Researcher: The binder covers a mostly helical surface of an N-acetyltransferase from Sphingobacteriaceae, where nonpolar side chains lie among charged ones.

The target sequence is MYAISLIETGHSGLFLAKTALETVGTLSFRISGPRRITVEGLTFQPGLVHRRIAHQLLDALHRYAYEADAFIHFQCPKAKAINDHQIAQELRGLALPASAVA

The starting binder, a nanobody, is QVQLVESGGGLVQPGGSLRLSCAASGFTFSLAYMNWYRQVPGQGLEWVTSIDYDGKTYYADSVKGRFTVSRDNPKSTVSLQMNSLKPEDTGVYYCMAYRHRYPRGYHWGQGTQVTVSS

Computed backbone of the complex, before any changes:
């Protein structure tokens, strides 16, 4: 697990994924309107397997958006693709919460 | 107060078509990922298709090329056009709204029966 921190400046934010020694990934966003957060970028340290880093950054973003009562829009195709793939995998694994025969 | 009501199920011959509809209320529809699942008698739940808030679509391999999901945000409705139906498509089809990951915001309809039989 990487440590996730947030730097906010006015209408912008940056999530950082860190080891003890260095930042290994970032996710940048801006507040683009009332209840609207736009993801602008997703970066990784070269040579790393970035799936786990991306998942942790996106998890932090979704929590932030929920607490801010905001929805997430993606201007970054890489971040959107990873986000949508993660959601699709989660949705494929869902069990029906009530009996199908009621 | 979230409600999802499926309709359009029925009995159809192999090779036929059906159009399912899901009417939604009690949440901001335009911000939700909308999904179709099905349950075959004696089997578990199977994901069929999803459509995100931007209208991008995703399909299970078993339905690609035959099923089309669409959404109408002004009417708060998601639809599933099912063509070239096979007996294997028989099952109860559920609409599901996925609103957020934290806390998990899943809401399910009660389902509509689709039967594909000679």
């Amino acid at each position: 697990m990487y440590a996730i921190s947030l730097i906010e400046t006015g209408h912008s934010g940056l999530f950082l994924a860190k080891t003890a020694l260095e930042t290994v990934g970032t996710l940048s966003f801006r507040i683009s309107g009332p209840r609207r957060i736009t993801v602008e970028g997703l970066t990784f340290q070269p040579g790393l397997v970035h799936r786990r880093i991306a998942h942790q950054l996106l998890d932090a973003l979704h929590r932030y958006a929920y607490e801010a009562d905001a929805f997430i829009h993606f201007q970054c195709p890489k971040a959107k693709a990873i986000n949508d793939h993660q959601i699709a995998q989660e949705l494929r694994g869902l069990a029906l919460p009530a009996s199908a025969v009621a | 107060q979230v409600q999802l009501v499926e309709s359009g199920g029925g009995l159809v011959q192999p090779g036929g078509s059906l159009r399912l509809s899901c009417a939604a209320s009690g949440f901001t529809f335009s911000l939700a990922y909308m999904n179709w699942y099905r349950q075959v008698p004696g089997q578990g739940l199977e994901w069929v298709t999803s459509i995100d808030y931007d209208g991008k679509t995703y399909y299970a391999d078993s339905v690609k090329g035959r099923f089309t999901v669409s959404r109408d945000n002004p009417k708060s409705t998601v639809s599933l056009q099912m063509n070239s139906l096979k007996p294997e498509d028989t099952g109860v089809y559920y609409c599901m709204a996925y609103r957020h990951r934290y806390p998990r915001g899943y809401h399910w309809g009660q389902g509509t029966q689709v039967t594909v039989s000679s």

Modeller: Every structure here is computed, and every gain, loss or tie is an estimate rather than a measurement. Numbering runs sequentially along each chain, not by an antibody scheme.

Researcher: In the binder, CDR2's Lys56 grazes the target's Lys80, and CDR3's Tyr102 lies against target residues Asp59, His62 and Arg63. Would p.Lys56Thr/p.Tyr102Trp hurt its grip?

Modeller: No, the predicted grip improves, and both mutations carry forward. Thr56 has no steady contact, Trp102 rests on His62 and Arg63, and the binder's Asp54 gains a salt bridge to Lys80. Removing a positive charge near Lys80 may help, as may the larger ring, but their effects cannot be separated.

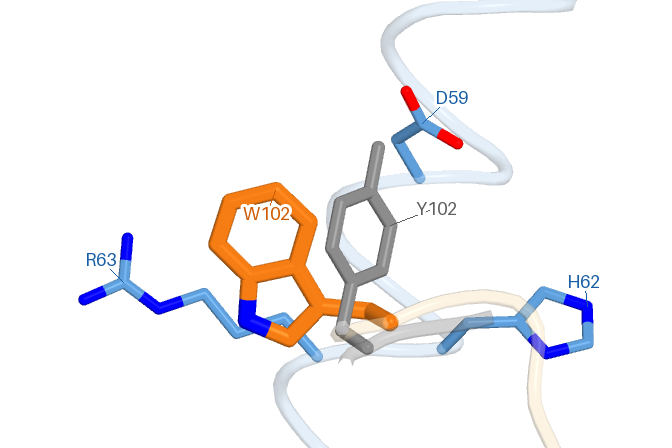
The p.Tyr102Trp site with target Asp59, His62 and Arg63; in all close-ups the old side chain is gray, the new one orange and the target's residues blue. Here and below, any dashes link polar atoms that lie close in one sampled model; the text counts only contacts that most of the models share.

Researcher: CDR3's Arg101 forms a salt bridge with the target's Asp59, hydrogen-bonds to His55 and Gln86, and leans on Leu58 and His62. Does p.Arg101Tyr bind more strongly than the best design so far?

Modeller: No, predicted binding weakens. Tyr101 cannot be placed with confidence, but a neutral ring presumably cannot replace arginine's charge and multiple hydrogen bonds.

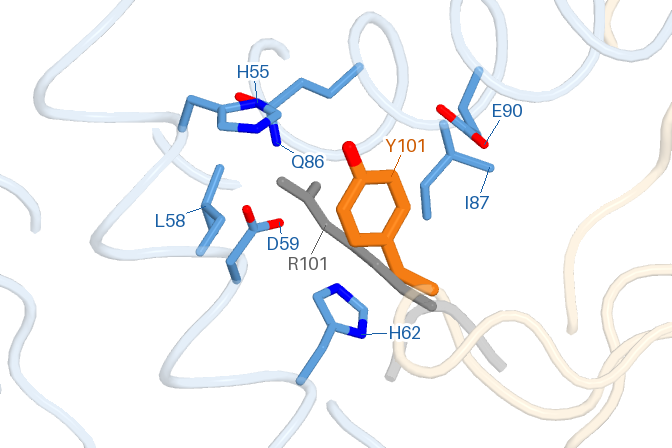
The p.Arg101Tyr site with target His55, Asp59, His62 and Gln86.

Researcher: CDR2's Tyr58 rests on the target's Ala88. Assess whether p.Tyr58His damages binding.

Modeller: It doesn't; modelled binding is stable. His58 has no steady contact, so that touch seems to contribute little. Without a gain, tyrosine stays.

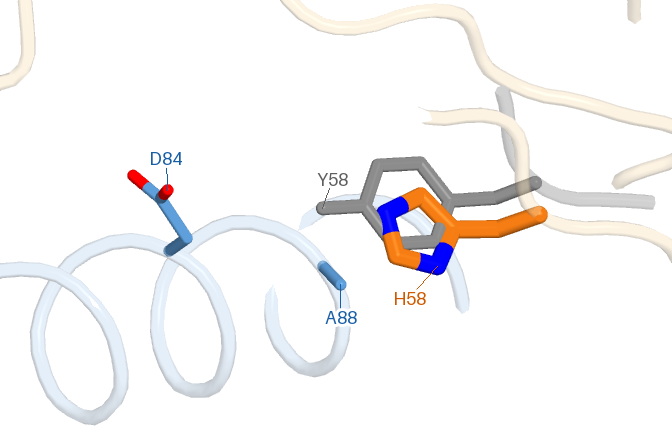
The p.Tyr58His site with target Asp84 and Ala88.

Researcher: Would p.Arg101Met, replacing the arginine that pairs with the target's Asp59, disrupt binding?

Modeller: Yes, binding is predicted to suffer. The methionine's position is uncertain. It is long and flexible like arginine, which suggests that reach without the charged tip is insufficient.

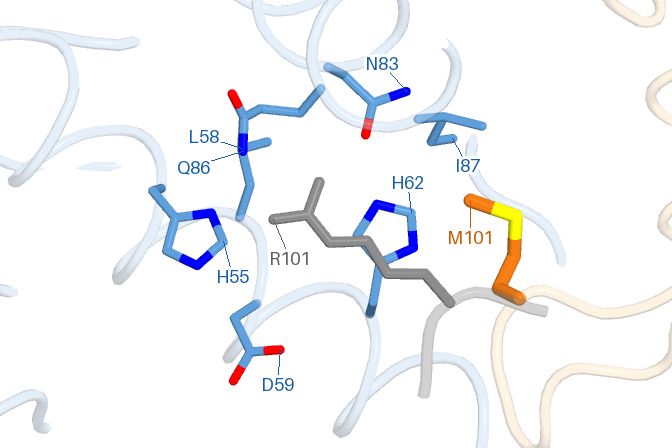
The p.Arg101Met site with target His55, Leu58, Asp59 and Gln86.

Researcher: CDR1's Asn35 touches the target's Leu91, while Arg101 holds its polar network. If p.Asn35Lys/p.Arg101Ala were the only difference, would binding remain the same?

Modeller: No, it is expected to fall sharply. Neither new residue has a reliable pose. Alanine cannot supply arginine's bonds, and lysine may put a charge against a nonpolar leucine, but neither can be blamed alone.

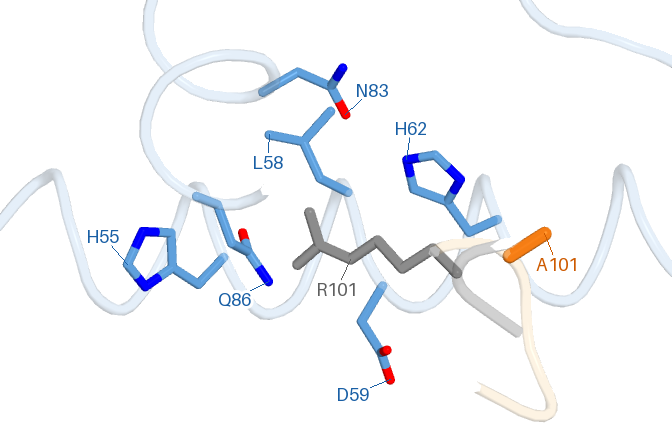
The p.Arg101Ala site with target His55, Asp59, His62 and Gln86.

Researcher: CDR1's Tyr33 hydrogen-bonds to the target's Asp84 and lies on Ile87 and Leu91. Does the p.Tyr33Trp variant hold on more tightly?

Modeller: Seemingly yes, by a large predicted margin, making it the best design so far. Trp33 loses the hydrogen bond but spreads over Asp84, Ile87, Ala88 and Leu91. Covering more of this largely nonpolar helix face probably outweighs the lost bond.

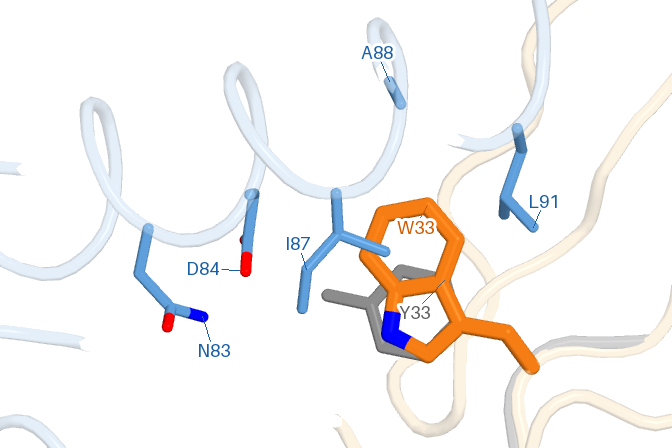
The p.Tyr33Trp site with target Asp84, Ile87, Ala88 and Leu91.

Researcher: In CDR3, Tyr98 contacts the target's Ile87 and Leu91 and hydrogen-bonds to Glu90, while Pro103 sits against the target's Tyr66. Would p.Tyr98Leu/p.Pro103Thr hurt the grip?

Modeller: Yes, it would weaken predicted binding. Leu98 only brushes Ile87 and Leu91, Thr103 still meets Tyr66, and the binder's Arg101 shifts from His55 and Leu58 toward Glu90. Either the lost ring or a loop freed from proline's constraint could be responsible.

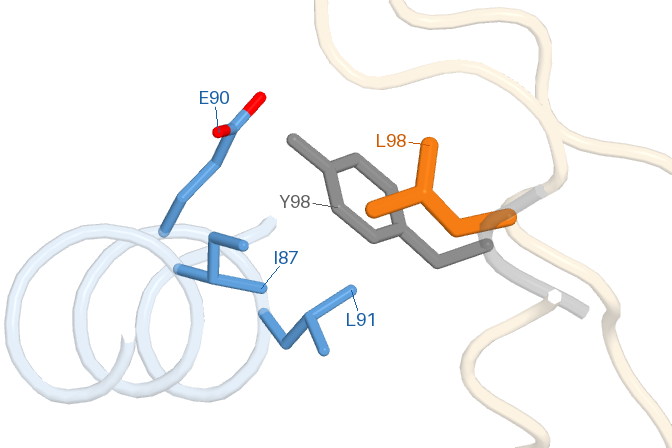
The p.Tyr98Leu site with target Ile87, Glu90 and Leu91.

Researcher: CDR3's Tyr106 hydrogen-bonds to the target's Glu90 and rests on Leu94. Does p.Tyr106Asp bring stronger binding?

Modeller: No, computed binding weakens. Asp106 hardly reaches Leu94, and the hydrogen bond is gone. A short, negative side chain likely suits neither a leucine nor a nearby glutamate.

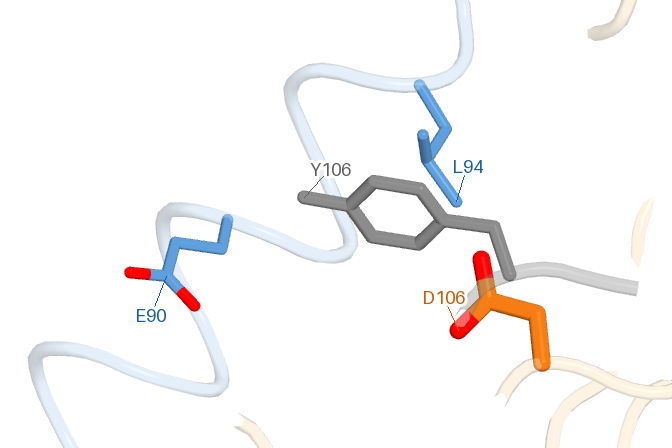
The p.Tyr106Asp site with target Glu90 and Leu94.

Researcher: CDR2's Asp52 sits close to the target's Asp84. Assess whether p.Asp52Ala damages binding.

Modeller: It doesn't; predicted binding improves, and this becomes the best design so far. Ala52 makes no steady contact, so the benefit probably comes from removing repulsion between two negative charges.

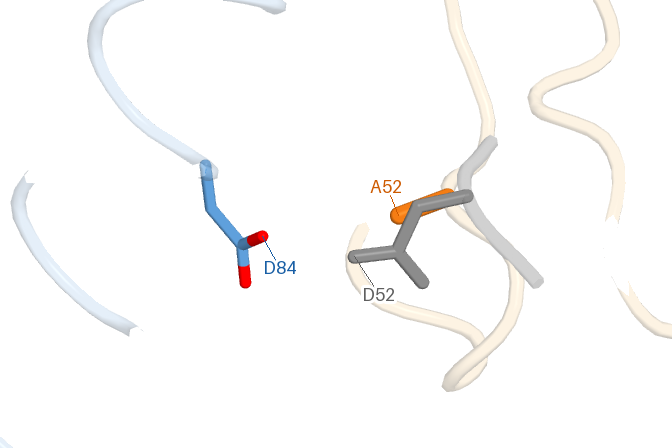
The p.Asp52Ala site with target Asp84.

Researcher: Would p.Tyr98Lys, replacing the ring that contacts the target's Ile87, Glu90 and Leu91, disrupt binding?

Modeller: Yes, modelled binding declines, although Lys98 touches Ile87 and Leu91 and forms a salt bridge with Glu90. The binder's Arg104 loses its own bridge to the target's Asp59. Another positive charge may unsettle the neighbouring arginines, so a new salt bridge need not be a net gain.

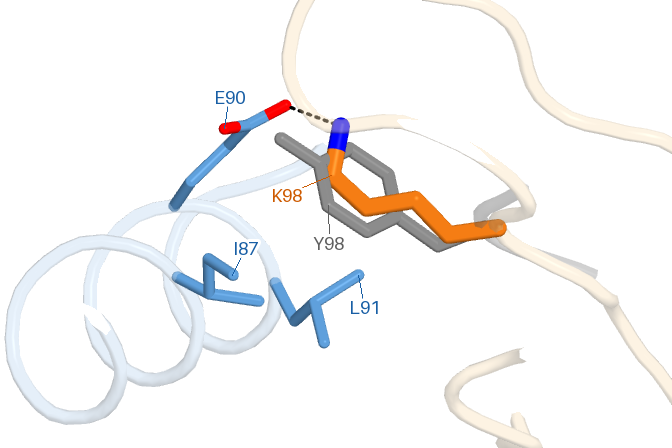
The p.Tyr98Lys site with target Ile87, Glu90 and Leu91.

Researcher: The binder's Trp102 now lies against the target's His62, Arg63 and Tyr66. With p.Trp102Phe alone, would binding remain the same?

Modeller: Yes, it is expected to be about the same. Phe102 reaches the same residues, so a smaller aromatic ring apparently suffices. Tryptophan is retained.

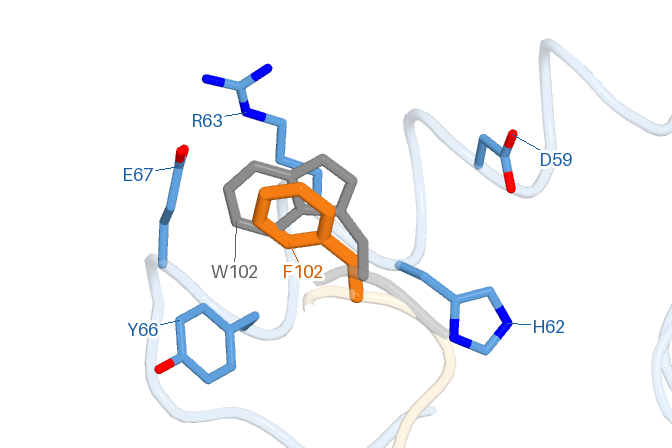
The p.Trp102Phe site with target His62, Arg63 and Tyr66.

Researcher: The binder's Pro103 touches the target's Tyr66. Does the p.Pro103Leu variant hold on more tightly?

Modeller: Seemingly not; its predicted grip loosens greatly. Leu103 still touches Tyr66, but the binder's Arg101 loses Leu58 and the His55 backbone, and Arg104 loses Asp59. Proline restricts the backbone, so its value may lie in shaping CDR3.

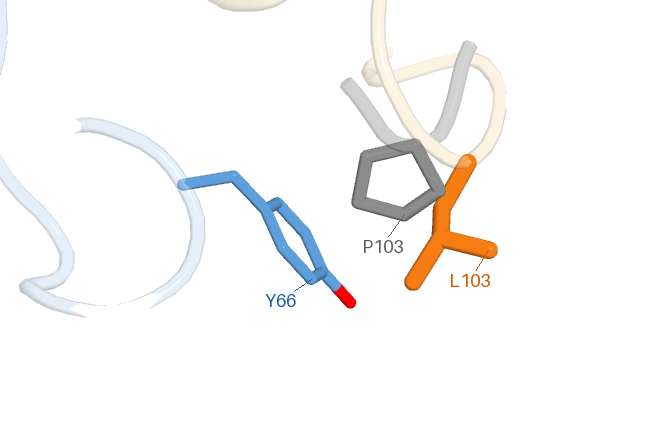
The p.Pro103Leu site with target Tyr66.

Researcher: Would p.Arg101Leu, at the residue linking the target's His55, Asp59 and Gln86, hurt the grip?

Modeller: Yes, it would weaken predicted binding. Leu101 settles against the target's His62 and Ile87 but makes no polar bonds. As with tyrosine and methionine, nonpolar bulk seems a poor substitute for arginine here.

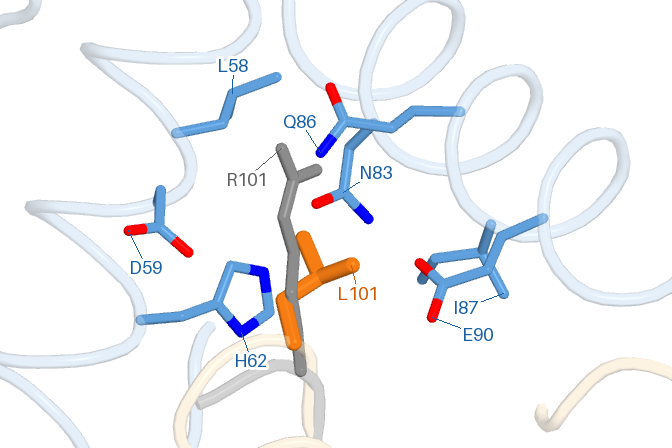
The p.Arg101Leu site with target Asp59, His62, Gln86 and Ile87.

Researcher: Take the binder's Tyr98 again, on the target's Ile87, Glu90 and Leu91. Does p.Tyr98Leu by itself bring stronger binding?

Modeller: No; predicted binding roughly matches the best design so far, which keeps tyrosine. Leu98 only skims Ile87 and Leu91, and Arg101 loses contacts, including its Asp59 bridge, so the contacts don't readily explain the tie. It points to p.Pro103Thr as the likelier cause of the earlier paired loss, though that variant still had Asp52.

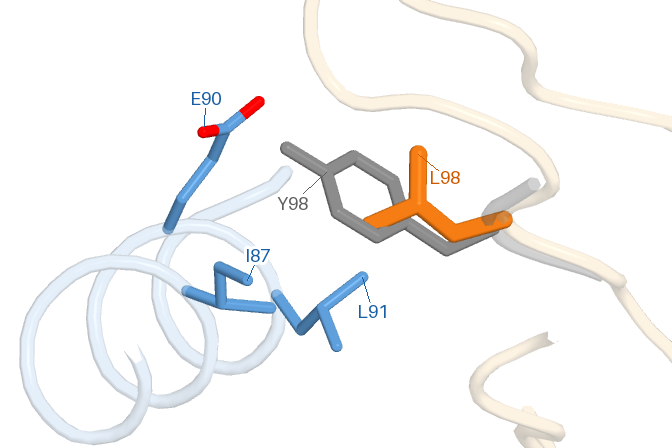
The p.Tyr98Leu site with target Ile87, Glu90 and Leu91.

Researcher: CDR1's Leu31 lies against Phe71 on a target strand. Assess whether p.Leu31Gly damages binding.

Modeller: It doesn't; computed binding holds steady. Gly31 has no lasting contact, suggesting that this nonpolar pairing is dispensable. Nothing is gained, so leucine stays.

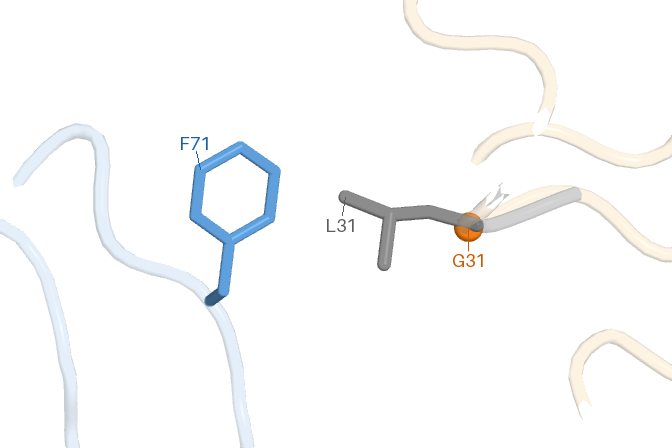
The p.Leu31Gly site with target Phe71.

Researcher: The binder's Trp33 covers the target's Asp84, Ile87, Ala88 and Leu91. Would p.Trp33Ile disrupt binding?

Modeller: Yes, severely, in the prediction. Ile33 scarcely reaches Ile87 and Leu91, while the binder's Trp47 and Tyr58 lose Leu91 and Ala88, respectively. Being nonpolar is apparently not enough; a broad ring seems needed to span this surface.

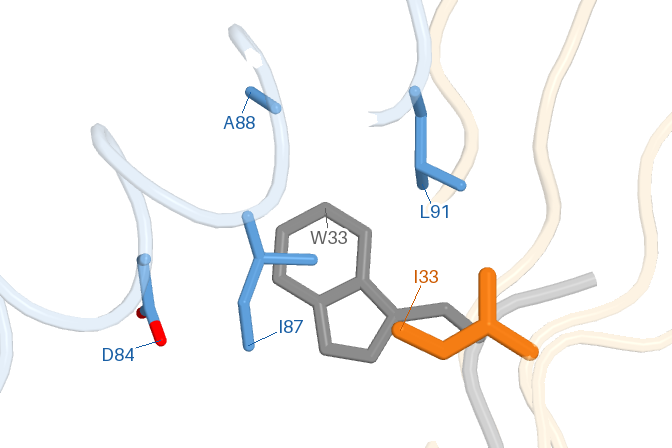
The p.Trp33Ile site with target Asp84, Ile87, Ala88 and Leu91.

Researcher: CDR3's Arg104 forms salt bridges with the target's Asp59 and Glu90. If p.Arg104Ile were the only difference, would binding remain the same?

Modeller: No, it is predicted to decrease. Ile104 finds no steady partner, and the binder's Tyr98 loses Glu90. Arg101 picks up a bridge to Glu90, but that apparently cannot replace a second positive charge between these acids.

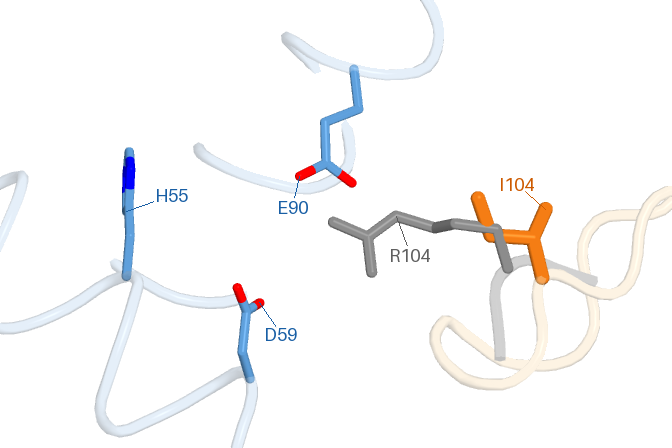
The p.Arg104Ile site with target His55, Asp59 and Glu90.

Researcher: Does p.Arg104Tyr, replacing that same link to the target's Asp59 and Glu90, hold on more tightly?

Modeller: Seemingly not; the modelled grip loosens. Tyr104 just grazes Glu90, and Arg101 again turns toward that glutamate. Even a large side chain able to hydrogen-bond seems unable to stand in for the charge.

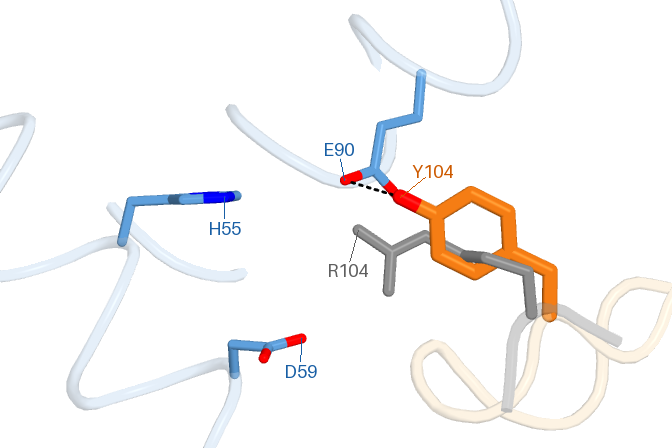
The p.Arg104Tyr site with target His55, Asp59 and Glu90.

Researcher: Which design comes out best overall?

Modeller: The one carrying p.Tyr33Trp/p.Asp52Ala/p.Lys56Thr/p.Tyr102Trp. It is predicted to bind far better than the start, with moderate confidence in the modelled interface.

Its sequence is QVQLVESGGGLVQPGGSLRLSCAASGFTFSLAWMNWYRQVPGQGLEWVTSIAYDGTTYYADSVKGRFTVSRDNPKSTVSLQMNSLKPEDTGVYYCMAYRHRWPRGYHWGQGTQVTVSS

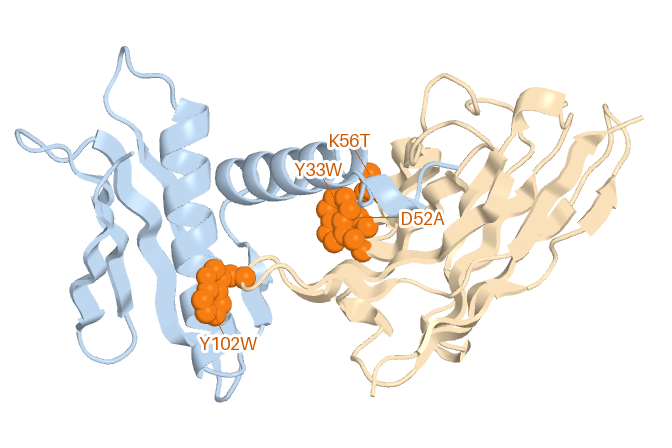
The whole final complex, with the target pale blue, the binder pale orange and side chains that differ from the start as orange spheres.

Researcher: What does this target want from a binder?

Modeller: The predictions favor a broad aromatic ring at binder position 33, tryptophan being the best tried, over the target's Ile87, Ala88 and Leu91. They favor arginines at 101 and 104 facing the target's acidic Asp59 and Glu90, proline at 103, probably to shape the loop, and tyrosine at 106 beside Glu90 and Leu94. Tryptophan or phenylalanine serves at 102, while 31 and 58 look tolerant and 98 accepts leucine.

They disfavor negative charge at binder positions 52 and 106, near the target's Asp84 and Glu90, along with lysine at 98, a smaller aliphatic residue at 33, and replacing either arginine or the proline.